Mutating a nanobody against a DUF167 domain-containing protein

The target was a DUF167 domain-containing protein from a Candidatus Saccharibacteria bacterium.

Target sequence: MNVTKVTLTVKPNSKTDLVQKVGDELVVRVKARAVDGKANETVIKLVADYLGLPKTHLQIKRGATGKHKVIEIDT

Starting nanobody, numbered sequentially along the chain: DVQLVESGGGLVQPGGSLRLSCAASESIRRVSLMAWYRQGPGEQRELVAVINYRMFPIYADSVKGRFTISRDNAKNMVYLLMSNLRPEDTAVYYCNRFRGKPWGQGTQVTVSS

Predicted structure:
């Protein structure tokens, strides 16, 4: 079974909204102070922009309330 | 109309390596996502790897750690370096824009046990 996933770490309370590649993962910096459900919309937007995919193709599969998240890509 | 020509396939023993090439007829510099797909006998075409314009790769779980996708925007080339090949990797491999059409002829990879 082939599943396309991207692992990321969210760093809140940052100076800028930014996505960086670190090894095989992404580090997503957000200005927001929290990594809760509200921040997830921002994370999805930033990751979608970074990857060049529409937001609607991305879904958080794990870590919805934590800093370590797994995004599944609709292929 | 962009045409994509895949090459580099062949017959290889299990554990072997191959590098596939994809030549585009026009610039791929502005193409956000380039991808490799494969279709095995009696199977549906499946995504193998994708690479964006920032050179970030995403791999299917079945090939992660064994395959490496890369792109050369200056030469309008996309590559797939396949290592530690298994019989299950036997398929016709296609290059395209992510979710793009039409498809090229592909290049056959056969891993014989």
């Amino acid at each position: 079974m082939n599943v396309t996933k991207v692992t990321l770490t969210v760093k809140p309370n940052s100076k800028t909204d930014l996505v960086q590649k670190v090894g095989d993962e992404l580090v997503v910096r957000v200005k927001a102070r929290a990594v809760d459900g509200k921040a997830n919309e921002t994370v999805i937007k930033l990751v979608a922009d970074y990857l060049g995919l529409p937001k609607t193709h991305l879904q958080i599969k794990r870590g919805a309330t934590g800093k370590h998240k797994v995004i599944e890509i609709d292929t | 109309d962009v045409q994509l020509v895949e090459s580099g396939g062949g017959l290889v023993q299990p554990g072997g390596s191959l590098r596939l090439s994809c030549a585009a007829s026009e610039s791929i510099r502005r193409v956000s996502l380039m991808a490799w797909y494969r279709q095995g006998p009696g199977e549906q075409r499946e995504l193998v790897a994708v690479i964006n314009y920032r050179m970030f790769p995403i791999y299917a779980d079945s090939v992660k750690g064994r395959f490496t996708i890369s792109r050369d925007n200056a030469k309008n080339m996309v590559y797939l370096l396949m290592s530690n090949l298994r019989p299950e990797d036997t398929a016709v491999y296609y290059c395209n824009r992510f979710r793009g059409k039409p498809w090229g002829q592909g290049t056959q990879v056969t891993v014989s046990s």

All structures and binding outcomes here were predicted by modelling, and none was measured.

With L33N, the binder was predicted to grip the target about the same. In CDR1, L33 had packed against target L53, whereas the asparagine hydrogen bonded to the backbone of target L51 and G52. A greasy contact seemed to have been traded for polar ones of similar value, and the starting design remained the parent sequence.

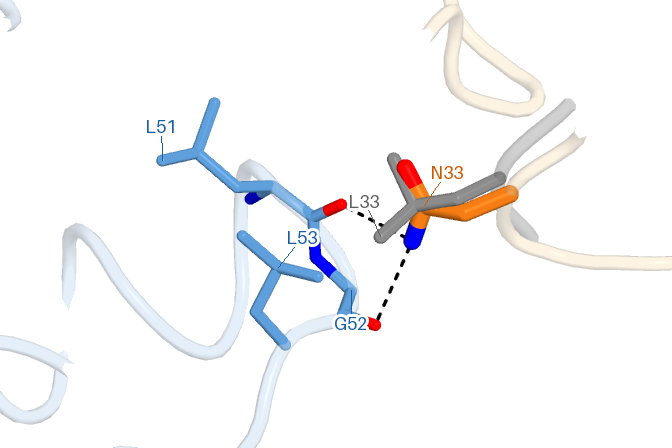
L33N near target L51, G52 and L53, with the old side chain in gray, the new one in orange and target residues in blue. Here and below, any dashes link polar atoms that lie close in one sampled model; only those that persist from model to model count as bonds in the text.

Put simply, I58Y made the binder stick less tightly in the prediction. I58, in CDR2, had rested on target T4, V6, L51 and I73, a largely hydrophobic patch. The tyrosine mutant had no reliable binding pose, perhaps because a large, flat ring fitted poorly where a compact branched side chain had sat. It was discarded.

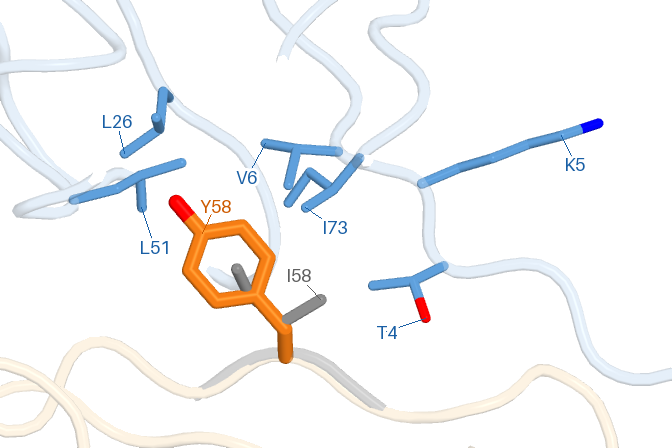
I58Y laid onto the parent's pose, with target T4, V6, L51 and I73.

When F56L was introduced, predicted binding weakened sharply. The CDR2 phenylalanine had spread across target V6, K21, L26, Y50 and L51, and with leucine the model could not place the binder confidently. Leucine is hydrophobic too, so the size and shape of the ring probably mattered. F56 stayed.

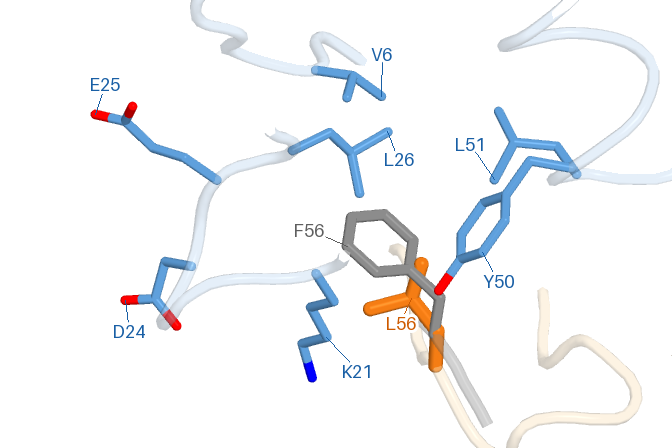
F56L among target V6, K21, L26, Y50 and L51.

The I58S mutant was expected to bind far less avidly than the parent sequence, and no dependable pose emerged. Serine is small and polar, and presumably could not cover target V6, L51 and I73 as isoleucine had. With both serine and tyrosine rejected, this position appeared to prefer a medium-sized aliphatic side chain.

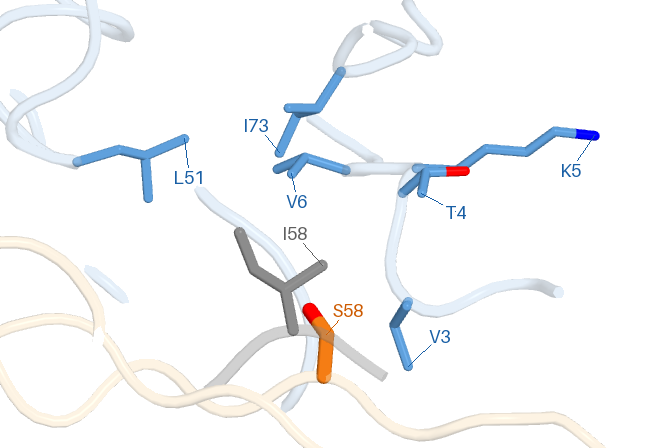
I58S beside target T4, V6, L51 and I73.

With F98L, the modelled grip on the target was about the same. F98, in CDR3, had leaned on target L53, which the shorter leucine only grazed. That contact apparently contributed little in this background, and the parent sequence was left as it was.

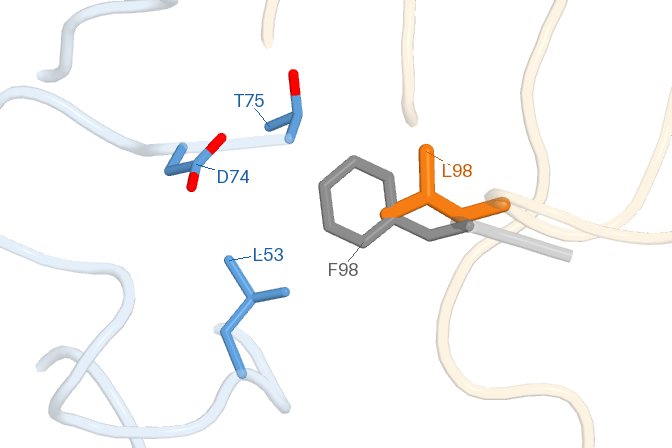
F98L near target L53, D74 and T75.

L33F+F56L made the binder stick much less tightly in the model, with no trustworthy pose. The pair altered both the CDR1 contact with target L53 and the CDR2 ring lying against target L26 and Y50. Since F56L had done comparable damage alone, all that could be said of L33F was that it did not rescue it. Neither was kept.

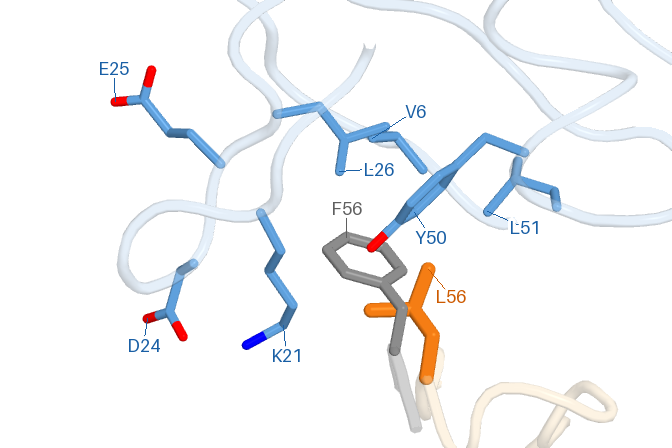
F56L from the L33F+F56L mutant, with target V6, K21, L26, Y50 and L51.

Once F56H was introduced, computed binding fell steeply and the binder's placement became uncertain. Histidine retains a flat ring, but a smaller and more polar one, likely a poor match for target V6, L26 and L51. A ring alone was evidently not enough, and the mutant was dropped.

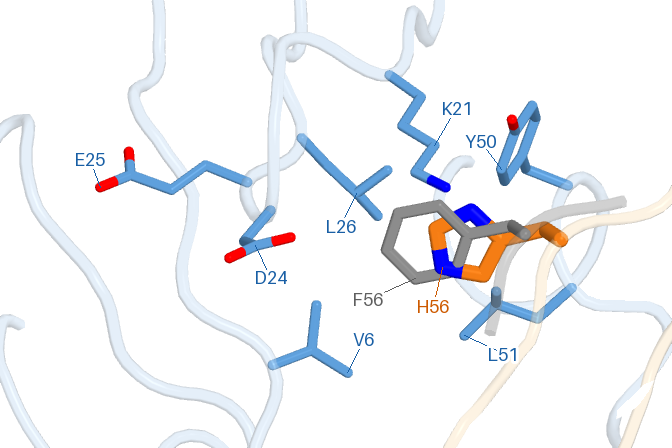
F56H surrounded by target V6, K21, L26, Y50 and L51.

The R54L mutant was predicted to bind about as avidly as the parent sequence. Both arginine and leucine at this CDR2 position packed against target Y50. This suggested that the hydrocarbon part of arginine supplied the contact and that its charge was dispensable here. With nothing gained, R54 stayed.

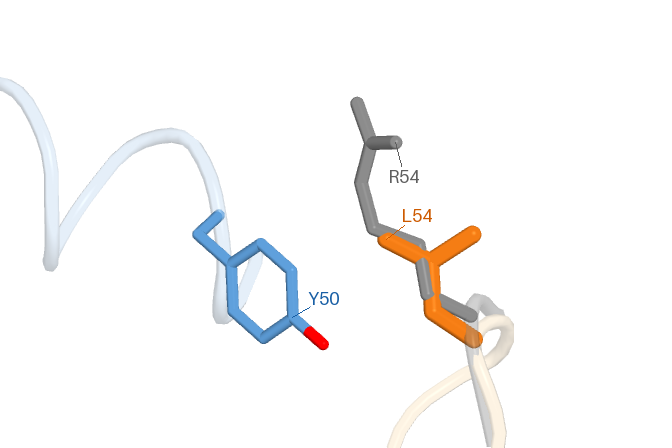
R54L next to target Y50.

With Y53D, the binder was predicted to grip the target better. Its CDR2 tyrosine had only brushed target D49 and Y50, and the aspartate made no consistent contact at all. The gains came elsewhere: binder Y59 formed a backbone hydrogen bond to target T4, and binder K64 bonded to the backbone of target K5. Removing a bulky, little-used ring may have let the binder settle against that strand, though the local contacts did not explain it. This mutant became the parent sequence.

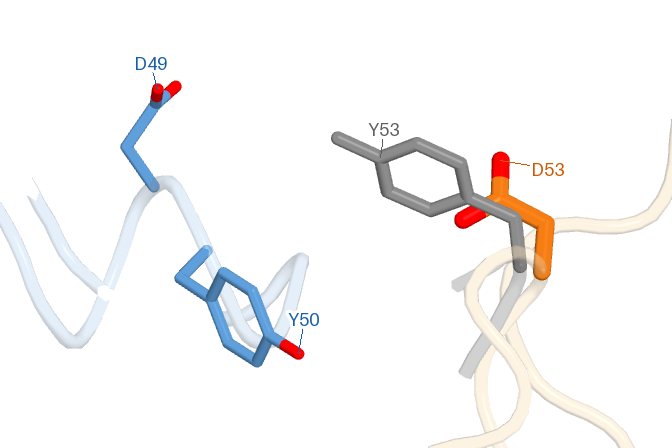
Y53D near target D49 and Y50.

R54K+F56G made the binder stick far less tightly than the new parent sequence in the prediction, leaving no credible pose. Lysine is a conservative replacement for the arginine on target Y50, whereas glycine removes the whole side chain that had covered target L26 and L51. The earlier results made F56G the likelier cause, but neither mutation was tested alone. The pair was rejected.

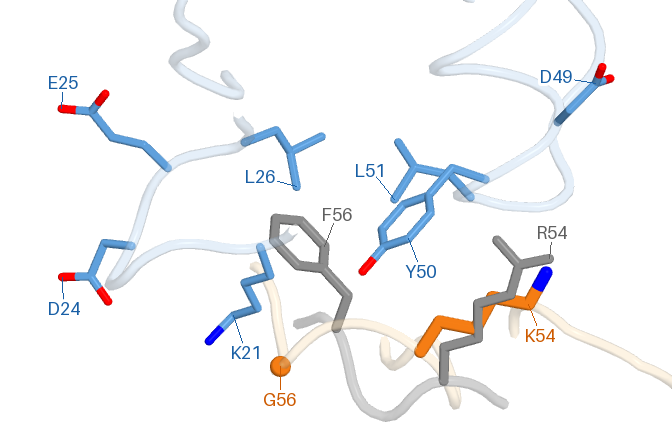
R54K+F56G with target K21, L26, D49, Y50 and L51.

When L33N+I58L was introduced, predicted binding improved. N33 again exchanged packing on target L53 for hydrogen bonds to the backbone of target L51 and G52. L58 kept the contacts with target T4 and I73 but left target L51, against which binder N52 now packed. Binder L47 gained a backbone hydrogen bond to target N2, while binder K64 lost its bond to target K5. L33N had been neutral alone, but in a different parent, so the credit could not be divided. Both mutations were carried into the parent sequence.

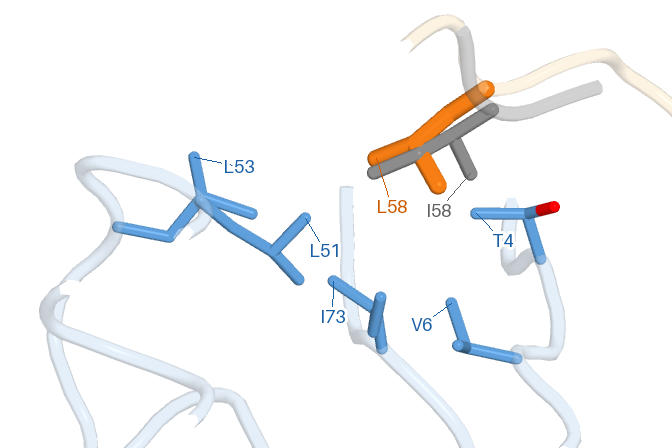
I58L from the L33N+I58L mutant, with target T4, V6, L51 and I73.

The R54N mutant was expected to bind less avidly than the parent sequence. Like arginine, the asparagine packed on target Y50 and hydrogen bonded to its backbone, so the local contacts offered little explanation. Further away, binder R99 lost its hydrogen bond to the backbone of target T75. Given that leucine had been tolerated earlier, a short polar side chain may simply have covered the tyrosine less well. R54 was retained.

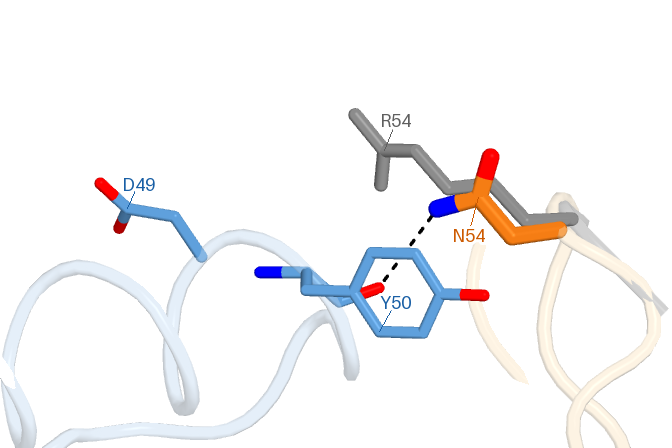
R54N beside target D49 and Y50.

With F56S, the modelled grip was worse. The serine hydrogen bonded to target D24 instead of packing on target K21, L26, Y50 and L51, and the binder moved to a different pose. Binder M55 now met target L51 and binder R99 met target H57, but binder N52 lost its hold on target Y50 and L51, and binder Y59 its bond to target T4. The new contacts apparently did not make up for the ring and the arrangement it supported, so the parent sequence stood.

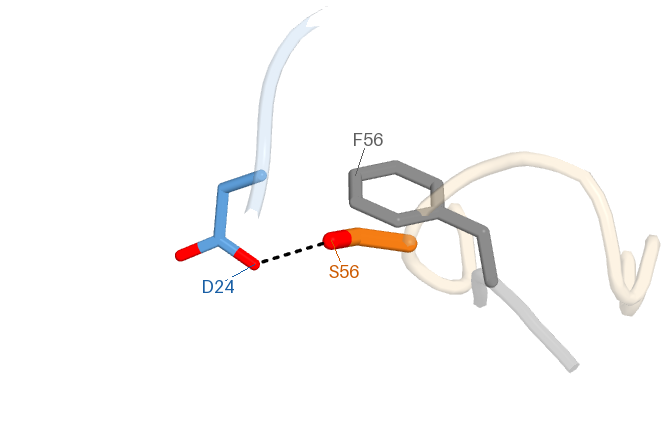
F56S with target D24, the parent binder laid onto the mutant's pose.

Put simply, R54Y+F56N made the binder stick much less tightly in the model, and no convincing pose was found. Both side chains that had packed on target Y50 were replaced. A small polar amide at 56 was the natural suspect, as it offers little to hydrophobic neighbours, although the effect of tyrosine at 54 could not be separated. Neither went forward.

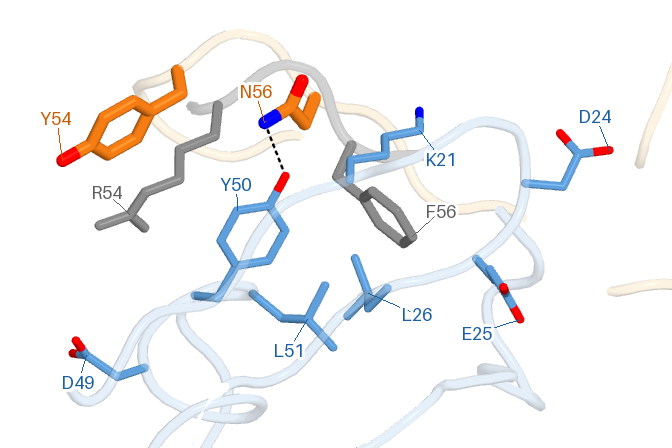
R54Y+F56N among target K21, L26, D49, Y50 and L51.

When N33Q+F98Y was introduced, predicted binding weakened greatly. Q33 still hydrogen bonded to the backbone of target L51 and G52, and Y98 still packed on target L53 and T75, as F98 had in this parent. Only the packing of binder N52 on target L51 disappeared. Slightly larger side chains might have strained the fit, but the contacts did not account for so large a drop or show which mutation caused it. The pair was set aside.

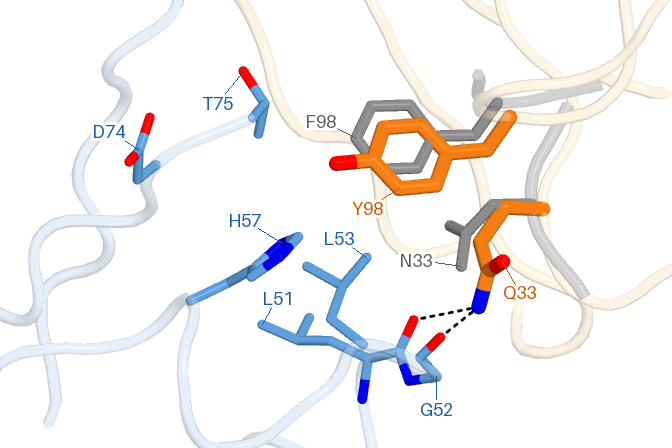
N33Q+F98Y with target L51, G52, L53, D74 and T75.

The S32E+R54G mutant was expected to bind far less avidly than the parent sequence, and its pose was unresolved. S32, in CDR1, had only skimmed target L51 and G52, where a longer, charged side chain might be hard to accommodate. Glycine at 54 removed the side chain resting on target Y50 and could have loosened CDR2. Either might have been responsible, and both were dropped.

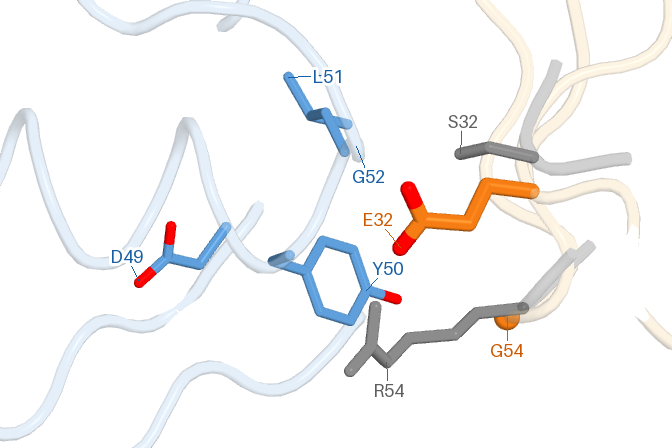
S32E+R54G near target D49, Y50, L51 and G52.

With F56D+Y59V, the predicted grip was far worse, without a reliable pose. Aspartate brought a negative charge to a site lined by target L26 and L51 and close to the acidic target D24. Binder Y59 had bonded to target T4 through its backbone, which valine could in principle also do. That pointed toward F56D without isolating it, and the parent sequence was unchanged.

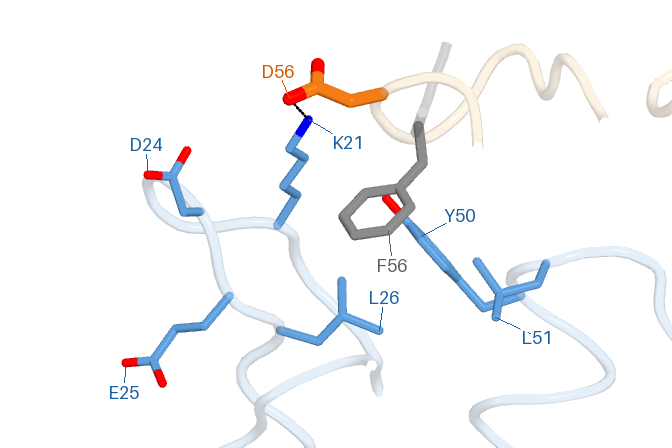
F56D from the F56D+Y59V mutant, with target K21, D24, L26, Y50 and L51.

F98L, made this time in the parent sequence carrying L33N+Y53D+I58L, had the binder sticking far more tightly in the prediction. The leucine kept the contact with target T75 and gave up target L53. Its neighbour, binder R99, swapped a hydrogen bond to the backbone of target T75 for a salt bridge with target D74, and binder Y59 lost its bond to target T4. The smaller side chain may have let CDR3 shift enough to pair those charges. Since F98L had been neutral in the starting design, its benefit seemed to depend on the mutations adopted in between. It joined the parent sequence.

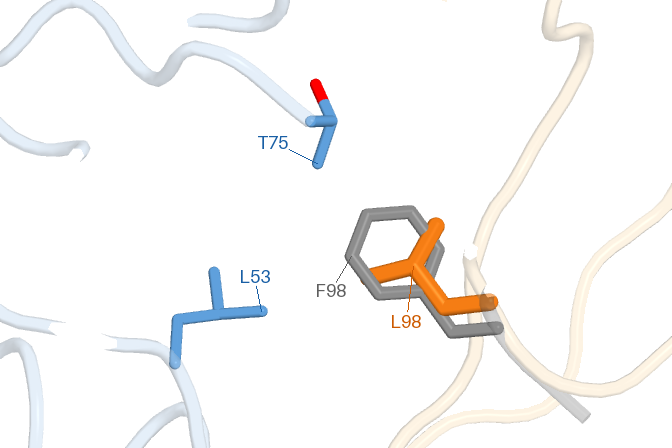
F98L beside target L53 and T75.

When S32T+L58W was introduced, computed binding dropped sharply and the binder could not be placed with confidence. Threonine adds just a methyl group near target L51 and G52, while tryptophan is far bulkier than the leucine that had sat on target T4 and I73. Crowding at 58 would agree with the I58Y result, though S32T could not be cleared. The mutant was not kept.

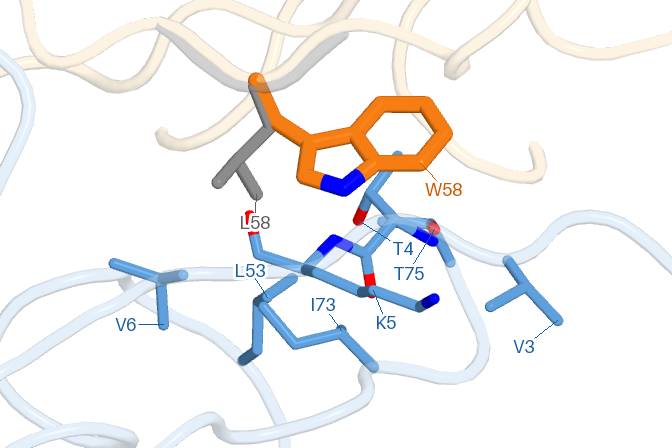
L58W from the S32T+L58W mutant, laid onto the parent's pose, with target T4, V6 and I73.

The best design overall was therefore L33N+Y53D+I58L+F98L, which had a confidently modelled interface and was predicted to bind far better than the starting nanobody.

Final sequence: DVQLVESGGGLVQPGGSLRLSCAASESIRRVSNMAWYRQGPGEQRELVAVINDRMFPLYADSVKGRFTISRDNAKNMVYLLMSNLRPEDTAVYYCNRLRGKPWGQGTQVTVSS

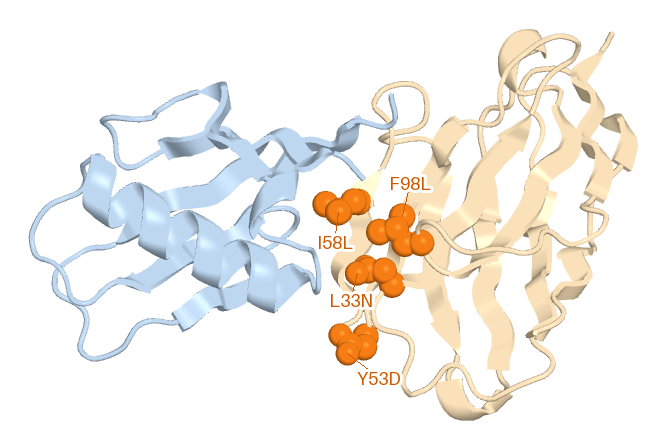
The final complex, with the target in pale blue, the binder in pale orange and the mutated side chains as orange spheres.

Above all, the predictions favored phenylalanine at binder position 56, lying across target V6, K21, D24, L26, Y50 and L51. Every mutant that replaced it fared worse. At binder 58 they favored isoleucine or leucine against target T4 and I73, and at binder 54 a side chain with enough hydrocarbon to rest on target Y50, such as arginine or leucine.

Around that core, the favored design hydrogen bonded to the target backbone from Y50 to G52 through binder N33, N52 and R54, while framework L47 held target N2 and T75. Aspartate was preferred to tyrosine at binder 53, despite making no steady contact. With the other mutations in place, leucine was preferred at binder 98, on target T75, alongside an arginine at 99 paired with target D74. The predictions argued against smaller or polar residues at binder 56, serine or large rings at 58, asparagine at 54, and enlarging 33 and 98 together.